# Reshaping a minibinder against a DUF866 protein

An arginine on a β-strand, flanked by a phenylalanine and a valine, marked the binding site on this target, a DUF866-domain-containing protein from Saccharomycetales. A helical minibinder of 71 residues lay across these strands and the nearby loops, mostly by way of its second helix. All structures and binding effects described here were computed, not measured.

Target sequence: MVKFLLKASAELSNVTGLEPSDTPEHPYEYTFQIECTKCRTTHDKDIQINQYEKHEISGSRGEASFVFRCKECKHEHSASILRTNEKLSTTEDSVNDKASATILEIDARGIDFLKFIPIGEFSAVGSETNTKFADIDLSEGEWYDVDEKSNDEVSIVDVSWEISRS

Starting binder: NEEDLPPEELLALLERRREELLQEQKEVAEWYANNPEEAKYYYMESKIVALALMMTERRMAKTRRRIAAAQ

Modelled complex:
């Protein structure tokens, strides 16, 4: 079993608490490019995992967030994700509004996670206003809006994602 | 790189890819209907094809906007 971390970094202006919009009623679907570690085949299509679905692992009573059979080697592989409680937030010590957070822990068996694709919606709040932004689209690596309470521009820019082994 | 194609050529490529994915979706559904012992894997294969279709359609919409803006 191998553990991965999904980390996010971004520059936040007049917003804080950036996280995936992820609830039991509307789960966030985490999109990844993956590779089978047994046959080293990169899967030709991206896969989606959410934190609320559980799927049976063959030959056991165990469950995982994602259960997959490789088309090439026919072996069953599995991964489970756990949302941390971290959000991308600015602090008084932040320089140039840079923020980072570990979003997910990923426990994988037979799967390498190569790339995260931020397709879903994100949420954040106005730093001083608590104005809620609930449908943030980061697919292009940036987002801009206006906080109606302050009439100030808000932004999220230089968005980057990293998957690392821990 | 396919993004370097003229946008009309890229759109034609994406349309062909979409048709292939629709056929794959149909084949996946038929295969699992004929192989019920494998039913536990259908959810994932269905999601994989559905995501690929959605991404292809997003790229087609973007490409159509490029064509319209050039006219």
């Amino acid at each position: 079993m191998v553990k991965f971390l999904l980390k996010a970094s971004a520059e936040l202006s007049n917003v804080t608490g950036l996280e995936p919009s992820d609830t039991p009623e509307h789960p966030y679907e985490y999109t990844f490019q993956i590779e089978c570690t047994k046959c080293r085949t990169t899967h030709d299509k991206d896969i989606q995992i959410n934190q609320y679905e559980k799927h049976e692992i063959s030959g056991s009573r165990g469950e995982a967030s994602f259960v997959f059979r490789c088309k090439e080697c026919k072996h069953e592989h599995s991964a489970s994700i756990l949302r941390t409680n971290e959000k991308l937030s600015t602090t008084e010590d932040s320089v140039n509004d840079k923020a980072s957070a570990t979003i997910l822990e990923i426990d994988a068996r037979g799967i390498d996670f190569l790339k995260f694709i931020p397709i879903g919606e994100f949420s954040a709040v106005g730093s001083e206003t608590n104005t809620k932004f609930a449908d943030i689209d980061l697919s292009e690596g940036e987002w801009y809006d206006v906080d109606e309470k302050s009439n100030d521009e808000v932004s999220i820019v230089d968005v980057s994602w990293e998957i690392s082994r821990s | 790189n396919e993004e370097d194609l003229p946008p009309e050529e890229l759109l034609a490529l994406l349309e062909r890819r979409r048709e292939e994915l629709l056929q794959e979706q149909k084949e996946v559904a038929e295969w699992y209907a004929n192989n019920p012992e494998e039913a536990k894997y259908y959810y994932m294969e269905s999601k994989i094809v559905a995501l690929a279709l959605m991404m292809t359609e997003r790229r087609m919409a973007k490409t159509r906007r490029r064509i319209a803006a050039a006219q």

Each variant was built from the best design so far, called the parent, and compared with it. Swaps always refer to binder residues.

## 1. p.Glu38Tyr/p.Glu45Trp

Predicted binding after p.Glu38Tyr/p.Glu45Trp deteriorated sharply. In the parent, these second-helix glutamates formed salt bridges with the target's Arg69 and Lys71, respectively. Neutral aromatic rings could replace neither charge, and the variant could not be placed reliably on the target. With both changed together, their shares of the loss were unknown.

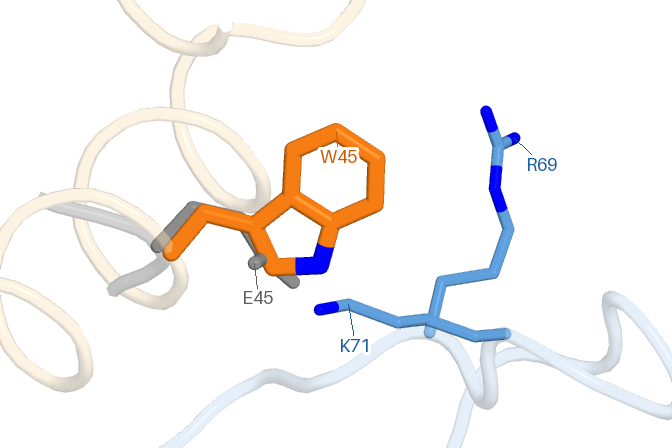
The p.Glu45Trp swap overlaid on the parent's pose near Arg69 and Lys71, with the old side chain gray, the new one orange and target residues blue. Dashes in these pictures mark polar contacts in a single prediction; the text goes by what most predictions agree on, which may be fewer bonds.

## 2. p.Glu45Pro/p.Leu51Glu

Against the parent, p.Glu45Pro/p.Leu51Glu lost heavily on predicted affinity, and no dependable binding mode emerged. Glu45 had paired with the target's Lys71, while Leu51 had rested against its Asp46, Gln48 and Ile119. Proline tends to break a helix, and glutamate put a negative charge beside an aspartate and an isoleucine. Either could have been enough.

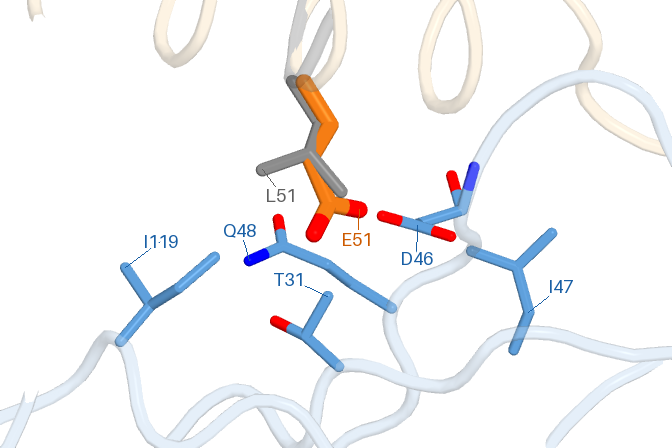
The p.Leu51Glu swap overlaid on the parent's pose, with the target's Thr31, Asp46, Ile47, Gln48 and Ile119.

## 3. p.Glu24His/p.Tyr41Gln

The p.Glu24His/p.Tyr41Gln variant was predicted to bind the target far worse. Glu24 had reached from the first helix to form a salt bridge with the target's Lys45. Tyr41 had lain against the target's Arg69 and Glu76, also hydrogen-bonding to the latter. The swaps removed both a charge and a broad ring, and the complex became too uncertain to interpret.

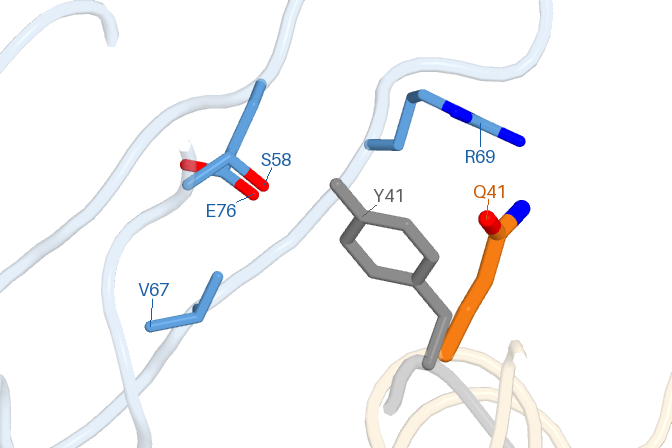
The p.Tyr41Gln swap overlaid on the parent's pose, with the target's Ser58, Val67, Arg69 and Glu76.

## 4. p.Lys47Glu/p.Ala52Gln

Modelled binding after p.Lys47Glu/p.Ala52Gln was about the same. Lys47 had formed salt bridges with the target's Glu29 and Glu53, whereas the new glutamate sat close to the like charge of Glu53. Gln52 touched the target's Lys45, as alanine had. The contacts did not explain why a charge reversal cost so little, though the tie suggested that these bridges were dispensable. The parent was retained.

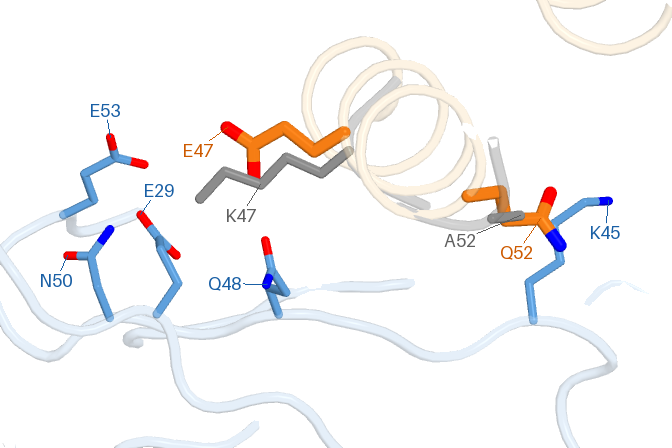
The p.Lys47Glu/p.Ala52Gln swaps beside the target's Glu29, Lys45, Gln48, Asn50 and Glu53.

## 5. p.Lys47Leu/p.Arg58Pro

The p.Lys47Leu/p.Arg58Pro pair was expected to weaken binding greatly, and it yielded no trustworthy pose. Leucine could not pair with the target's Glu29 and Glu53, while Arg58 had only grazed its Ile119. Since variant 4 had tolerated losing the lysine, a proline distorting the second helix was the likelier cause, although it was not tested alone.

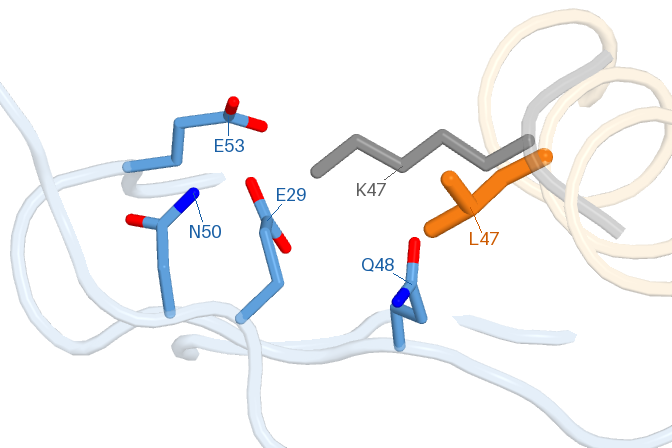
The p.Lys47Leu swap overlaid on the parent's pose, with the target's Glu29, Gln48, Asn50 and Glu53.

## 6. p.Glu45Arg/p.Leu51Phe

With p.Glu45Arg/p.Leu51Phe present, the binder's predicted hold loosened drastically. Arginine brought a positive charge to where glutamate had paired with the target's Lys71, which may have caused repulsion. Phenylalanine enlarged the side chain facing the target's Asp46, Gln48 and Ile119. No reliable placement emerged, and the two effects could not be separated.

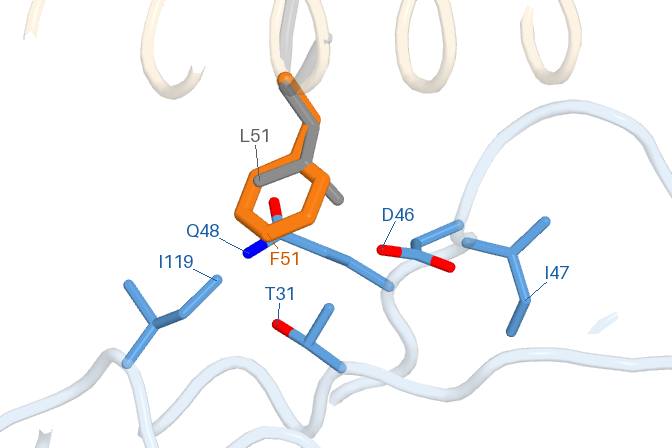
The p.Leu51Phe swap overlaid on the parent's pose, with the target's Thr31, Asp46, Ile47, Gln48 and Ile119.

## 7. p.Lys40Met

Computed binding after p.Lys40Met improved. Lys40, on the second helix, had hydrogen-bonded to the target's Ser58 and Glu56 backbone and formed a salt bridge with its Glu76. Methionine, similarly long but uncharged, instead settled against the target's His55 and Val67.

Nearby, the binder's Tyr43 traded a hydrogen bond to the target's Val67 backbone for one to Glu53. The binder's Met44 and Leu51 also gained contact with the target's His55 and Ile47, respectively. In this setting, the added packing apparently outweighed the lost polar bonds. This variant became the parent.

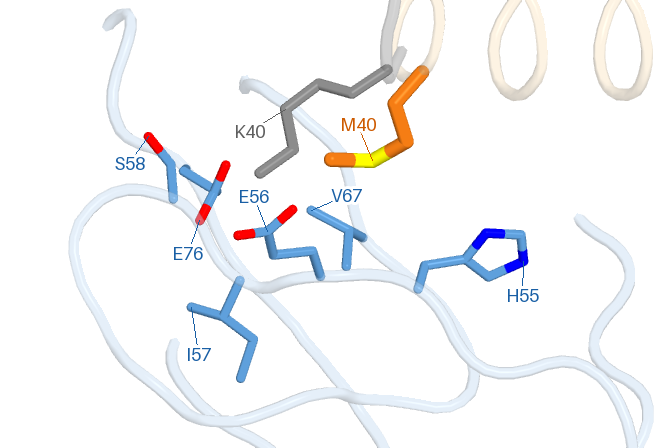
The p.Lys40Met swap among the target's His55, Glu56, Ile57, Ser58, Val67 and Glu76.

## 8. p.Glu24Lys/p.Arg58Gln

Against the new parent, p.Glu24Lys/p.Arg58Gln lost by a wide margin on predicted affinity, with no credible pose. Lysine replaced the salt-bridge partner of the target's Lys45 with a like charge. Arg58, which in this parent hydrogen-bonded to the target's Ser139, gave way to a shorter, neutral side chain. Both swaps plausibly contributed.

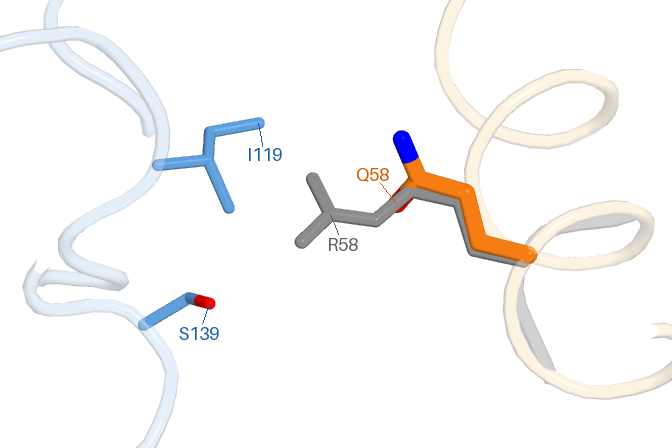
The p.Arg58Gln swap overlaid on the parent's pose, with the target's Ile119 and Ser139.

## 9. p.Glu24Asn

The p.Glu24Asn variant was modelled as binding the target far worse. Asparagine lacked the charge and reach of the glutamate that had paired with the target's Lys45, and this one swap left the binder without a reliable pose. The salt bridge therefore seemed to be an important tether for the first helix, consistent with variants 3 and 8.

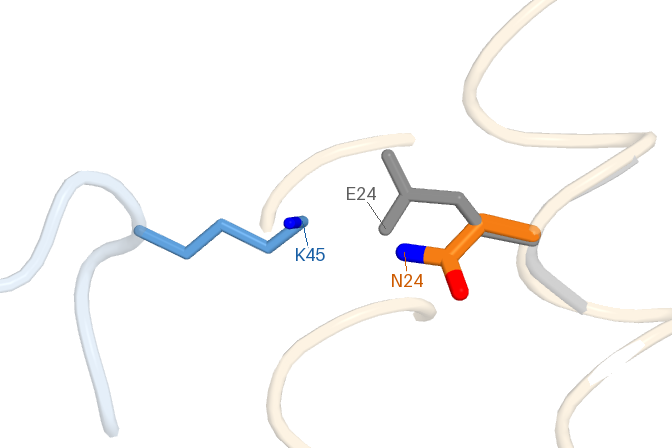
The p.Glu24Asn swap overlaid on the parent's pose beside the target's Lys45.

## 10. p.Tyr41Glu/p.Met54Leu

Predicted binding after p.Tyr41Glu/p.Met54Leu was much weaker. Tyr41 had leaned on the target's Arg69 and hydrogen-bonded to its Glu76, but Glu41 merely brushed the target's Lys71. Met54 had only light contact with the target's Ile119, and leucine made no lasting contact.

The binder also shifted. Its Glu24 and Glu38 lost their salt bridges, its Glu45 took over the target's Lys45, and its N-terminus approached the target's Glu140 and Glu142. Losing the ring seemed the likelier trigger, since Met54 had made so little contact.

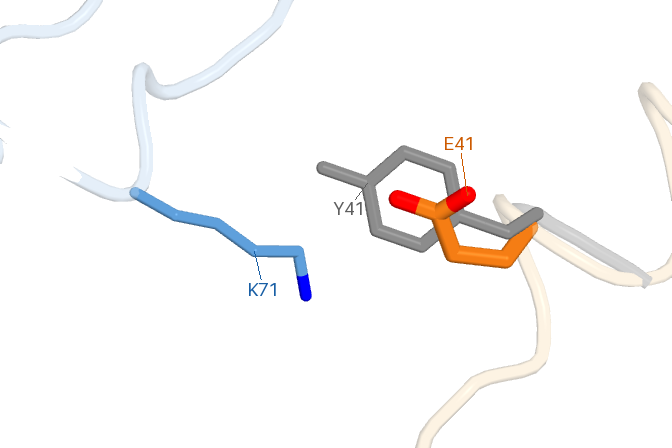
The p.Tyr41Glu swap near the target's Lys71, with the parent overlaid on the new pose.

## 11. p.Glu38Phe/p.Tyr41Ser

The p.Glu38Phe/p.Tyr41Ser pair was expected to weaken binding severely. Both original residues had engaged the target's Arg69, one by charge and one with its ring, and neither replacement kept a stable contact with the target. The tyrosine's hydrogen bond to the target's Glu76 went too. The binder's Met44 replaced Met40 against the target's Val67, evidently little compensation.

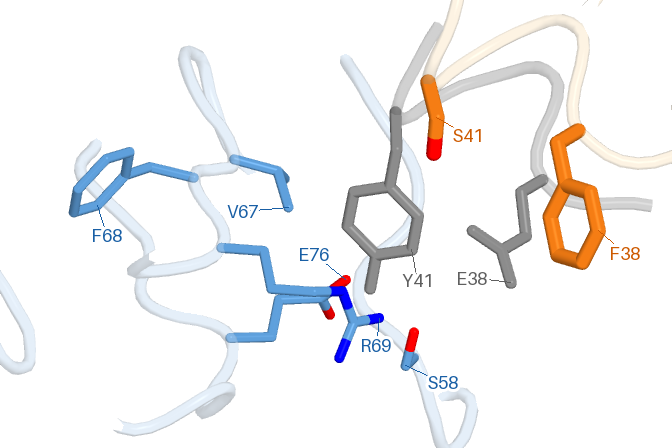
The p.Glu38Phe/p.Tyr41Ser swaps near the target's Ser58, Val67, Phe68, Arg69 and Glu76.

## 12. p.Val49Phe/p.Leu51Phe

With p.Val49Phe/p.Leu51Phe present, the binder's predicted hold tightened. Val49 had hardly reached the target's Lys45, whereas Phe49 lay against it. Leu51 had contacted the target's Asp46, Ile47 and Gln48, and Phe51 now spanned Thr31, Gln48 and Ile119. Meanwhile, the binder's Met40 moved from the target's His55 and Val67 to its Ser58, and the binder's Tyr41 picked up Val67.

The larger rings probably covered these surfaces better, though neither could be credited alone. Phe51 was evidently acceptable here, which pointed to Arg45 as the trouble in variant 6. This variant became the parent.

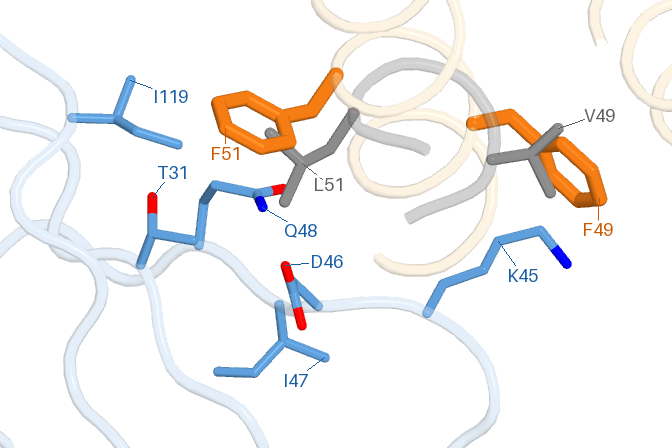
The p.Val49Phe/p.Leu51Phe swaps against the target's Thr31, Lys45, Asp46, Ile47, Gln48 and Ile119.

## 13. p.Met40Asn/p.Ala52Asp

Modelled binding after p.Met40Asn/p.Ala52Asp deteriorated steeply. Methionine had reached the target's Ser58, but the shorter asparagine found no consistent partner. Asp52 touched the target's Lys45 more fully than alanine had, without forming a salt bridge. Lost reach at position 40 was a possible cause, as was aspartate's poor fit within helices.

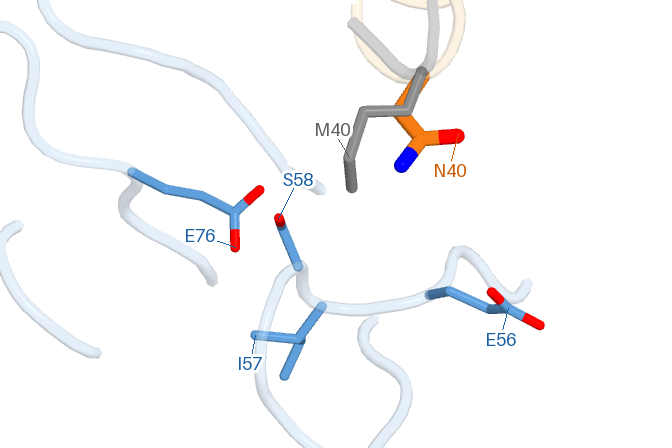
The p.Met40Asn swap near the target's Glu56, Ile57, Ser58 and Glu76.

## 14. p.Glu45Trp

Against the parent, p.Glu45Trp lost on predicted affinity. Tryptophan gave up the salt bridge to the target's Lys71 and instead lay against that residue and Phe68. The binder's Lys47 gained a hydrogen bond to the target's Gln48 backbone, but its Tyr43 and Lys62 lost contact with the target's Glu53 and Glu140, respectively. In this parent, the new packing apparently did not cover the losses.

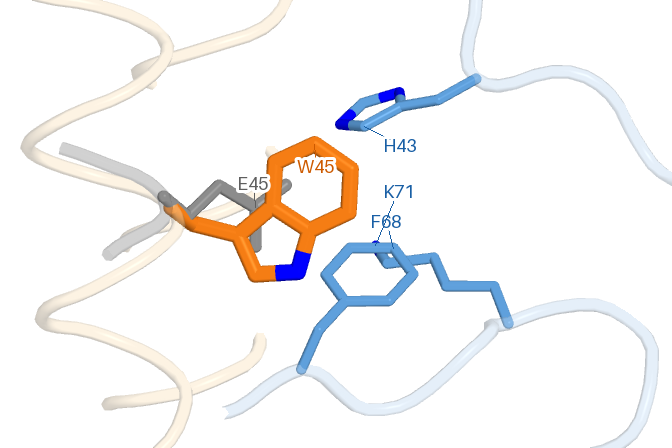
The p.Glu45Trp swap beside the target's His43, Phe68 and Lys71.

## 15. p.Met40Lys/p.Glu45Trp

The p.Met40Lys/p.Glu45Trp variant was predicted to bind the target better. Where methionine had simply touched the target's Ser58, lysine restored the hydrogen bonds to Ser58 and the Glu56 backbone, along with the salt bridge to Glu76. Trp45 again gave up the bridge to the target's Lys71, but this time rested on its His43. The binder's Tyr43 returned to the target's Val67 backbone, and its Met44 to the target's Phe68.

Only Lys40 distinguished this design from variant 14, so lysine helped in this setting, although methionine had been favored in variant 7. The preference at position 40 seemed to depend on the rest of the helix. Both swaps passed into the new parent.

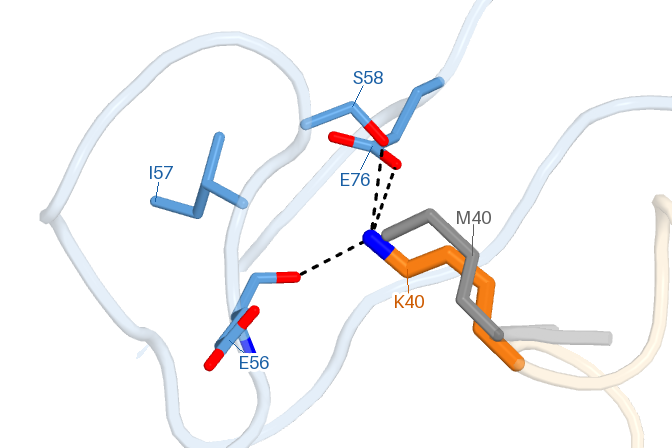
The p.Met40Lys swap among the target's Glu56, Ile57, Ser58 and Glu76.

## 16. p.Glu38Lys

Computed binding after p.Glu38Lys was far weaker. Glutamate had both lain against the target's Arg69 and formed a salt bridge with it, whereas lysine confronted it with another positive charge. Contacts changed further along the helix too, with the binder's Trp45 moving from the target's His43 to Phe68. This single swap supported a need for negative charge here, in line with variants 1 and 11.

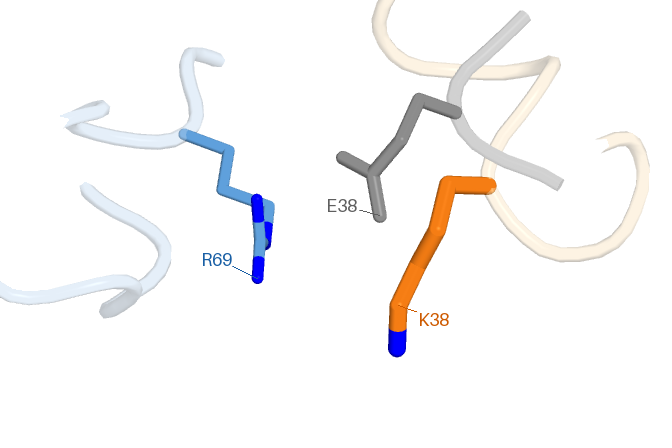
The p.Glu38Lys swap facing the target's Arg69.

## 17. p.Lys47Arg

The p.Lys47Arg swap was expected to leave binding about as it was. Arginine kept the contact with the target's Gln48 and the salt bridge to its Glu53, but let go of Glu29. As in variant 4, the exact charge pairing here seemed to matter little, and the parent was retained.

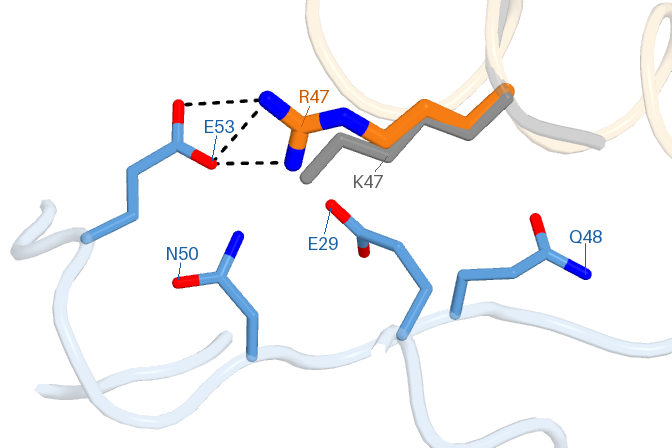
The p.Lys47Arg swap near the target's Glu29, Gln48, Asn50 and Glu53.

## The resulting design

Variant 15 was the best overall, with a confidently modelled interface and predicted binding far better than at the start. It carried p.Glu45Trp/p.Val49Phe/p.Leu51Phe, position 40 having returned to lysine.

Final binder: NEEDLPPEELLALLERRREELLQEQKEVAEWYANNPEEAKYYYMWSKIFAFALMMTERRMAKTRRRIAAAQ

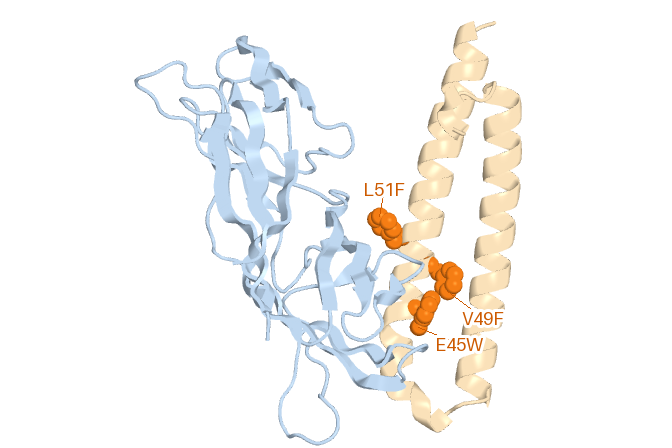
The whole final complex, with the target pale blue, the binder pale orange and the side chains that differ from the start shown as orange spheres.

## What this target wanted from a binder

The predictions most clearly favored glutamates at binder positions 24 and 38, facing the target's Lys45 and Arg69. They also favored keeping Tyr41, which finally spanned the target's Val67, Phe68, Arg69 and Glu76, although it was only ever replaced alongside another residue. Position 40 suited a long side chain, with lysine preferred when Trp45 was present.

Nonpolar residues filled out the interface. The binder's Phe51 covered the target's Thr31, Gln48, Ile117 and Ile119. Phe49 arrived with it but had no notable target contact in the final model. The binder's Tyr43, Met44, Ile48 and Met55 also made contact but were never varied, and its Arg58 paired with the target's Asp137 and Ser139. Position 47 appeared to accept either charge.

The predictions argued against removing either key glutamate, shrinking Tyr41, shortening residue 40, placing a positive charge at position 45 or putting proline in the second helix. Of these, only the glutamate losses were tested as single swaps.